Side-chain preferences of a nanobody against a KEOPS complex subunit

An aspartate flanked by leucine, isoleucine and phenylalanine marked the helical side of the binding site on the target, a KEOPS complex subunit from Methanothermobacter. Beside that helix ran the edge of a β-strand. All structures described here, and all gains, losses and ties in binding, were computational estimates rather than measurements.

Target sequence: MNPELQPQNRQKKMMISITIKAEYESREEAEIMKRALEPDNASFVESEIQGSEVRFTTEADSIGTALNTADDLIFSEMVVEKMMKPCDTD

Starting nanobody: QLQLQESGPGLVKPSETLSLTCTVSGGSVSDSNALWGWIRQPPGKGLEWIGHIVNKIFTLYEPSLENRVTISVDTSKNQFSLKLSSVTAADTAVYYCARREMFSPFEHRGQGTLVTVSS

In silico complex, binder last:
Amino acid sequence: MNPELQPQNRQKKMMISITIKAEYESREEAEIMKRALEPDNASFVESEIQGSEVRFTTEADSIGTALNTADDLIFSEMVVEKMMKPCDTD
Amino acid sequence: QLQLQESGPGLVKPSETLSLTCTVSGGSVSDSNALWGWIRQPPGKGLEWIGHIVNKIFTLYEPSLENRVTISVDTSKNQFSLKLSSVTAADTAVYYCARREMFSPFEHRGQGTLVTVSS
């Protein structure tokens, strides 16, 4: 069950926002990852860099939908990271 | 079997920092597919999501709490923690630690611990 923490009484859409922070070792690494993660459907995800951190923001009409978007973003990062930094012994 | 146990002070003074620890057994906080997080339920209200930490790299927070919340992991103790700064009476709630798997609707929650913010 997706966490719908509380149904709102307003009946109109109520946008839920979450911020996802990804910390890297350097600003250069953060910039590389930010560009690699600008997917063709990233219209629901905005991103910016602060130091060596990439901050992603997504909005949805429920927390469950927002977390699903976050899961996709996190998974994409894991894939891109493996392709750009092949594991040496692990 | 996966078990989550909250621990920490049940009474916190206003303006201080609420600090809770979740001890994980039957699983590892280092699981790269797991989201470790905190949810709370103020008296007479519904559940409120606080945030999660994933893969020790990603943190996800409820935006209204972002400036006051830190979630961190201690892999040596197989624990993760919540710090919520500058508390007020509005932060009185039952706090639950939780594990969610990526791409899964299922969530495992601890028993919950009441934290009261009072002078």

Residues were numbered sequentially along each chain, not by an antibody scheme. The aspartate, target D71, met R100, M102 and F103 of the nanobody's CDR3. In CDR2, T59 and Y61 paired through their backbones with target strand residues K21 and T19, while binder F58 and L60 lay between target I20 on the strand and I74 on the helix. Each variant was made from, and compared with, the best design up to that point, called the parent sequence.

The predicted interaction with the target benefited greatly from I57R. The original CDR2 isoleucine had rested against target A22. Arginine formed salt bridges with target E77 and E81, lay against Y24 and made a backbone hydrogen bond with E23, although the pairing of binder Y61 with target T19 was lost. The two glutamates sat one helical turn apart, and a long, positive side chain able to reach both was the likely source of the gain. I57R entered the parent sequence.

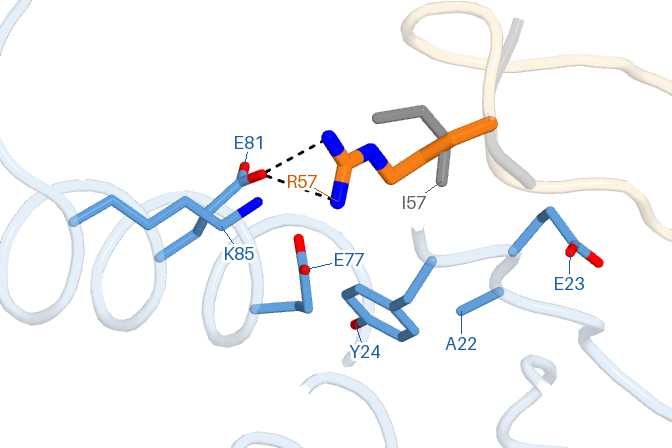
I57R, with the old side chain in gray, the new one in orange, and target residues including Y24, E77 and E81 in blue. In every panel, a dashed line is a polar contact in that particular model; the discussion ignores those that don't recur across predictions.

For the L60H variant, computed affinity fell sharply relative to the parent sequence. Leucine, also in CDR2, had packed against target I20, whereas the histidine variant could not be placed with confidence. No new contacts could therefore be interpreted, but a polar ring was plausibly a poor match for this hydrophobic patch. Leucine was retained.

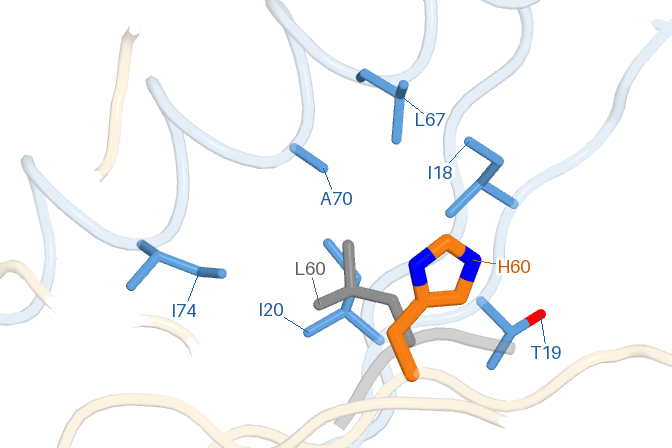
L60H with target I18, I20, L67 and I74.

By the model's reckoning, the F103Y variant was a weaker binder than the parent sequence. The CDR3 phenylalanine had touched target D71, D72 and F75 and hydrogen-bonded to D71 through its backbone. Tyrosine preserved these contacts and added hydrogen bonds to D72 and the D71 backbone, while binder P63 lost touch with target I18. The contacts did not readily explain the decline, though new hydrogen bonds need not repay the cost of stripping water from polar groups.

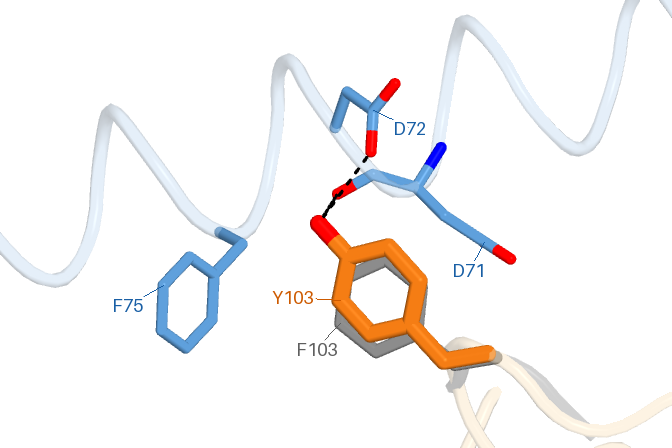
F103Y with target D71, D72 and F75.

Against the parent sequence, R100Y was predicted to tie on binding. The CDR3 arginine had formed a salt bridge with target D71, and tyrosine found no lasting contact to replace it. That bridge apparently contributed little net stability, as is common when water competes for both charges. A tie did not displace the parent, so arginine stayed.

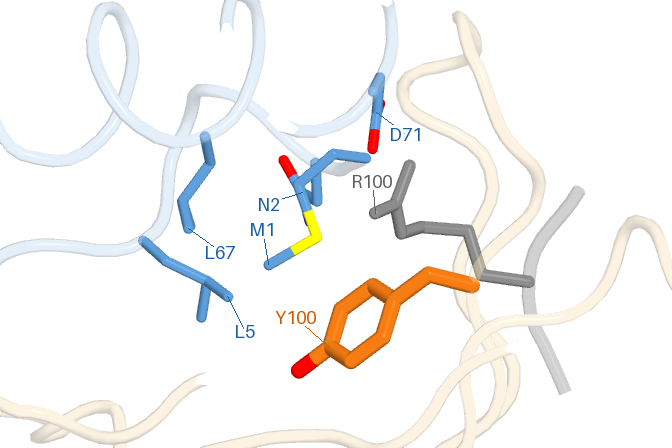
R100Y with target L5, L67 and D71.

The modelled interaction suffered badly in the R57N variant. Asparagine kept the backbone pairing with target E23 and made further contacts with that residue, but it gave up the packing on Y24 and the salt bridges to E77 and E81. A short, neutral amide seemed unable to stand in for the reach and charge of arginine.

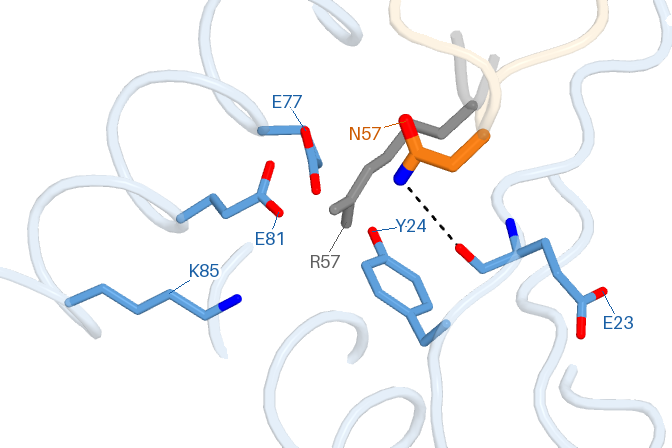
R57N with target E23, Y24, E77 and E81.

With V54Y, predicted affinity dropped below that of the parent sequence. The CDR2 valine had sat against target I74. Tyrosine touched both I74 and M78, but binder F58 lost its contact with target I20. The larger ring may have disturbed the neighboring packing by more than its extra surface was worth.

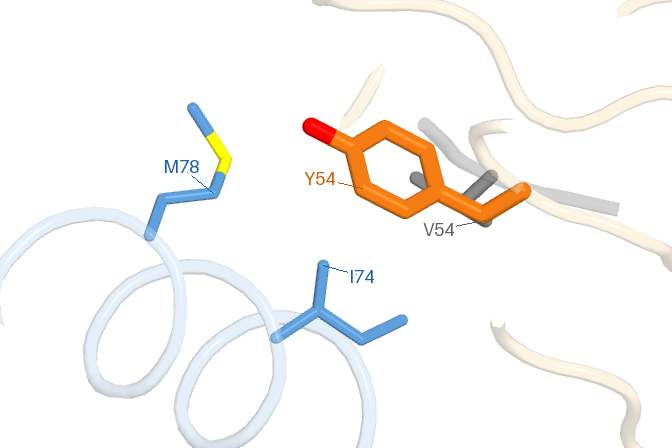
V54Y with target I74 and M78.

The model rated F103H about as good a binder as the parent sequence. Like phenylalanine, histidine lay against target D71 and F75 and bonded to D71 through its backbone, but it exchanged packing on D72 for a hydrogen bond. Since tyrosine had also bonded to D72, that bond did not account for their different outcomes. The position perhaps accommodated a compact ring more easily than an extended one. Phenylalanine was kept.

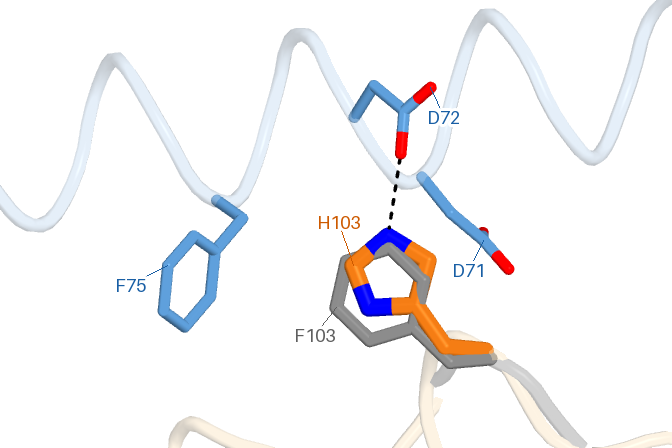
F103H with target D71, D72 and F75.

Set against the parent sequence, R57L lost heavily on predicted binding. Leucine maintained the backbone bond to target E23 and the contact with Y24, and binder Y61 regained its pairing with target T19. The salt bridges to target E77 and E81, however, were gone. Because the strand contacts survived, this variant pointed more directly to charge pairing as the main contribution of arginine.

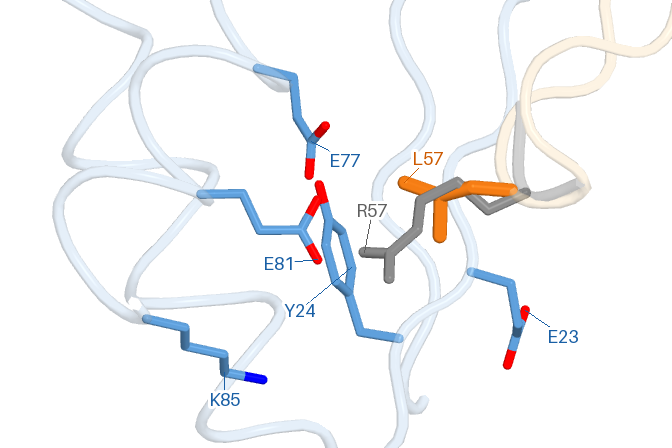
R57L with target E23, Y24, E77 and E81.

The computed interaction was essentially unaffected by F58V. The CDR2 phenylalanine had packed against target I20, A22, I74 and E77, all of which valine only grazed. Elsewhere, binder L60 gained contact with target I74, while framework W49 lost target I63 and L67. The ring appeared less important than its contacts suggested, possibly because neighboring side chains compensated. The mutation was not carried forward.

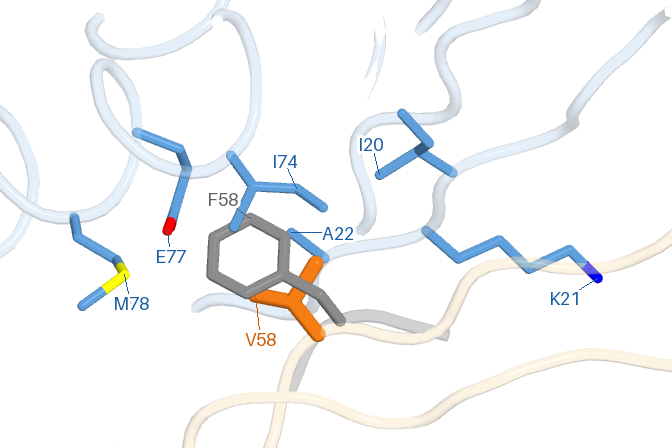
F58V with target I20, A22, I74 and E77.

For the R57T variant, expected affinity fell far below that of the parent sequence. Of the contacts made by arginine, threonine retained only the backbone bond to target E23, which required no particular side chain. Added contacts at binder L60, Y61 and P63 evidently did not make up for leaving target Y24, E77 and E81.

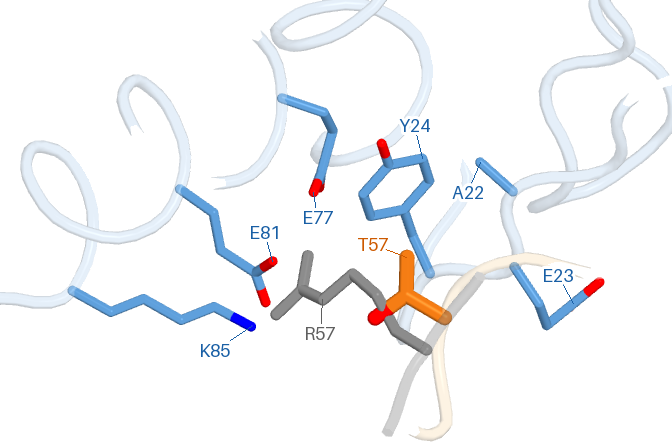
R57T with target E23, Y24, E77 and E81.

In the model's estimate, S32G/L60I was a stronger binder than the parent sequence. Position 32 in CDR1 only brushed target M78, whether as serine or glycine. At position 60, isoleucine kept the contact that leucine had made with target I20 and added I18, while binder H52 came to rest on target L67. A better fit of the β-branched side chain against the strand was plausible, but glycine could also have altered its loop, and neither mutation was tested alone. Both joined the parent sequence.

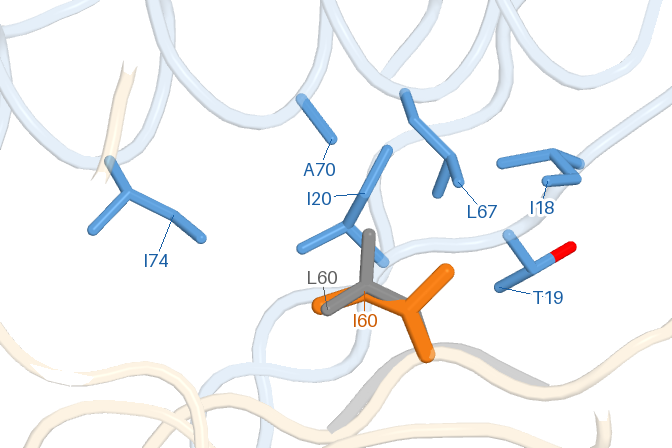
L60I with target I18, I20, L67 and I74.

Against this new parent, R57Q/T59E was predicted to lose on binding. Glutamine hydrogen-bonded to the backbone of target E23 but lacked arginine's salt bridges and its packing along A22, E23 and Y24. Glutamate at binder position 59 preserved threonine's backbone pairing with target K21. The decline agreed with the other replacements of R57, although the share due to each mutation could not be separated.

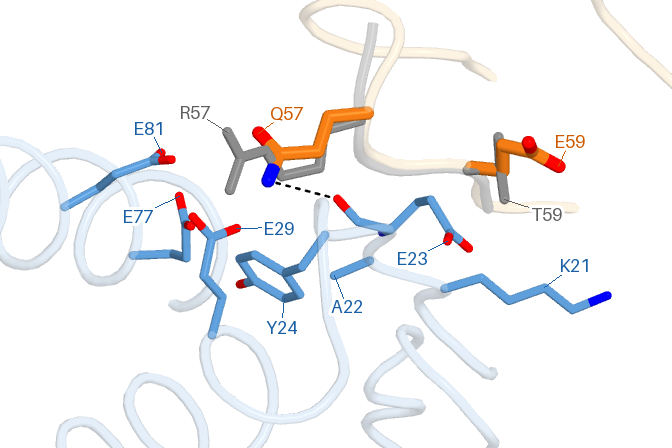
R57Q/T59E with target K21, E23, Y24, E77 and E81.

The predicted interaction benefited from L35Y. This CDR1 leucine had scarcely reached target D71. Tyrosine lay against target L67, A70 and D71, hydrogen-bonding to the D71 side chain and to the backbones of L67 and D71. Binder R100 also gained contact with target L67, while binder W49 and H52 lost it. A ring tipped with a hydroxyl probably suited this stretch of helix, which offered nonpolar surface and oxygen partners side by side. L35Y was added to the parent sequence.

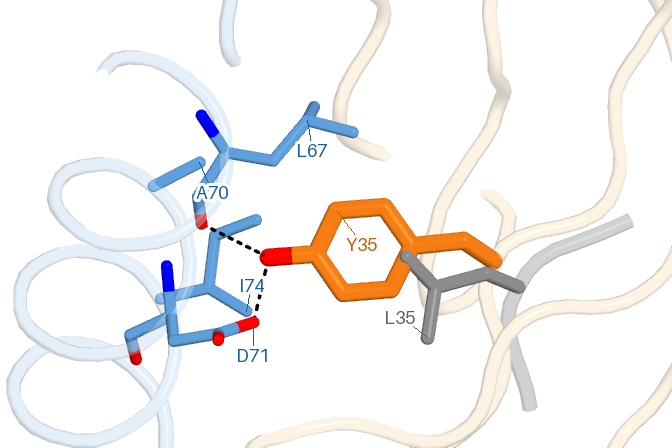
L35Y with target L67, A70, D71 and I74.

For F58S/T59K, computed affinity fell steeply relative to the parent sequence. Phenylalanine had packed on target A22, I74 and E77, whereas serine made only glancing contacts, and binder Y35 lost its packing on target L67 and A70. Lysine kept the backbone bond to target K21 but brought a like charge near it. Since valine had been tolerated at position 58 in an earlier parent, loss of the ring alone was an unlikely explanation. The polarity of serine, the charge of lysine or both may have been responsible.

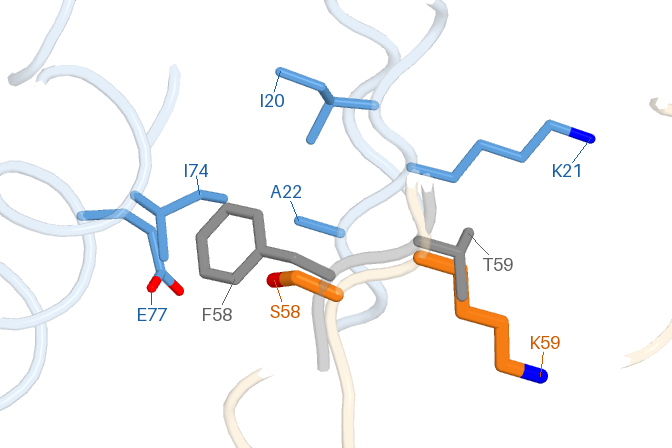
F58S/T59K with target K21, A22, I74 and E77.

By the model's reckoning, F58W bound about as well as the parent sequence. Tryptophan kept phenylalanine's contacts with target A22, I74 and E77 and extended to I20, F56 and L73. Taken with valine, this suggested that the position accepted hydrophobic side chains of quite different sizes without rewarding bulk. Phenylalanine remained.

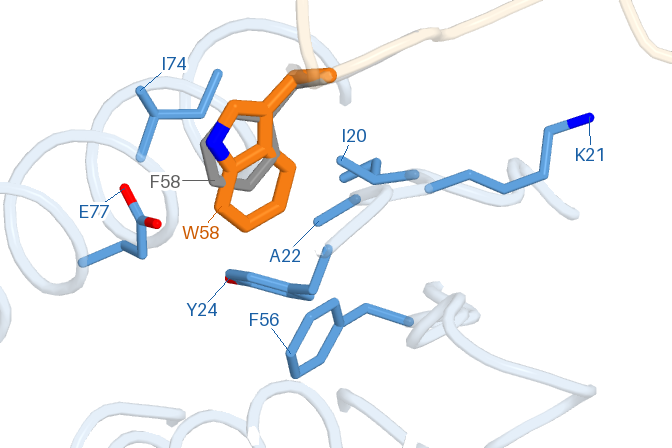
F58W with target I20, A22, F56, I74 and E77.

Compared with the parent sequence, I60H lost by a wide margin on predicted binding. Histidine touched target I18 in place of I20, and binder Y35 lost its packing on target L67 and A70, as did binder W49 on target I63. Histidine had thus fared poorly in place of both leucine and isoleucine, supporting the inference that this patch called for an aliphatic side chain.

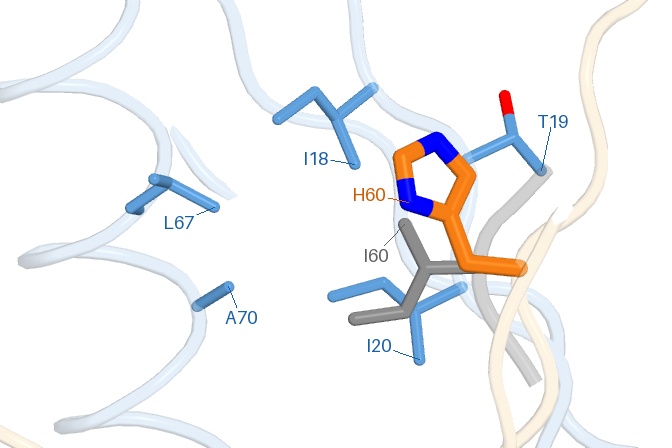
I60H with target I18, I20, L67 and A70.

The best design overall was S32G/L35Y/I57R/L60I. It was predicted to bind far better than the starting nanobody, and its interface was modelled with confidence.

Final sequence: QLQLQESGPGLVKPSETLSLTCTVSGGSVSDGNAYWGWIRQPPGKGLEWIGHIVNKRFTIYEPSLENRVTISVDTSKNQFSLKLSSVTAADTAVYYCARREMFSPFEHRGQGTLVTVSS

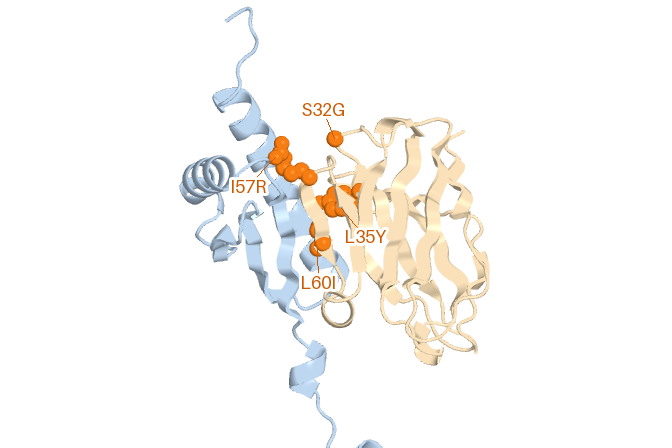
The whole final complex, with the target in pale blue, the binder in pale orange and the side chains that differ from the start as orange spheres.

The predictions favored a binder that held the target's strand and helix together. They called for arginine at binder position 57, facing target E77 and E81; an aliphatic residue such as isoleucine at 60, over target I20; and tyrosine at 35, against target L67, A70 and D71. Backbone bonds from binder positions 57 and 59 joined CDR2 to the strand edge. There was more latitude at binder position 58, which took valine, phenylalanine or tryptophan, at 100, which took arginine or tyrosine, and at 103, which took phenylalanine or histidine. The predictions disfavored neutral replacements at 57, histidine at 60, tyrosine at 54 or 103, and serine at 58 combined with lysine at 59.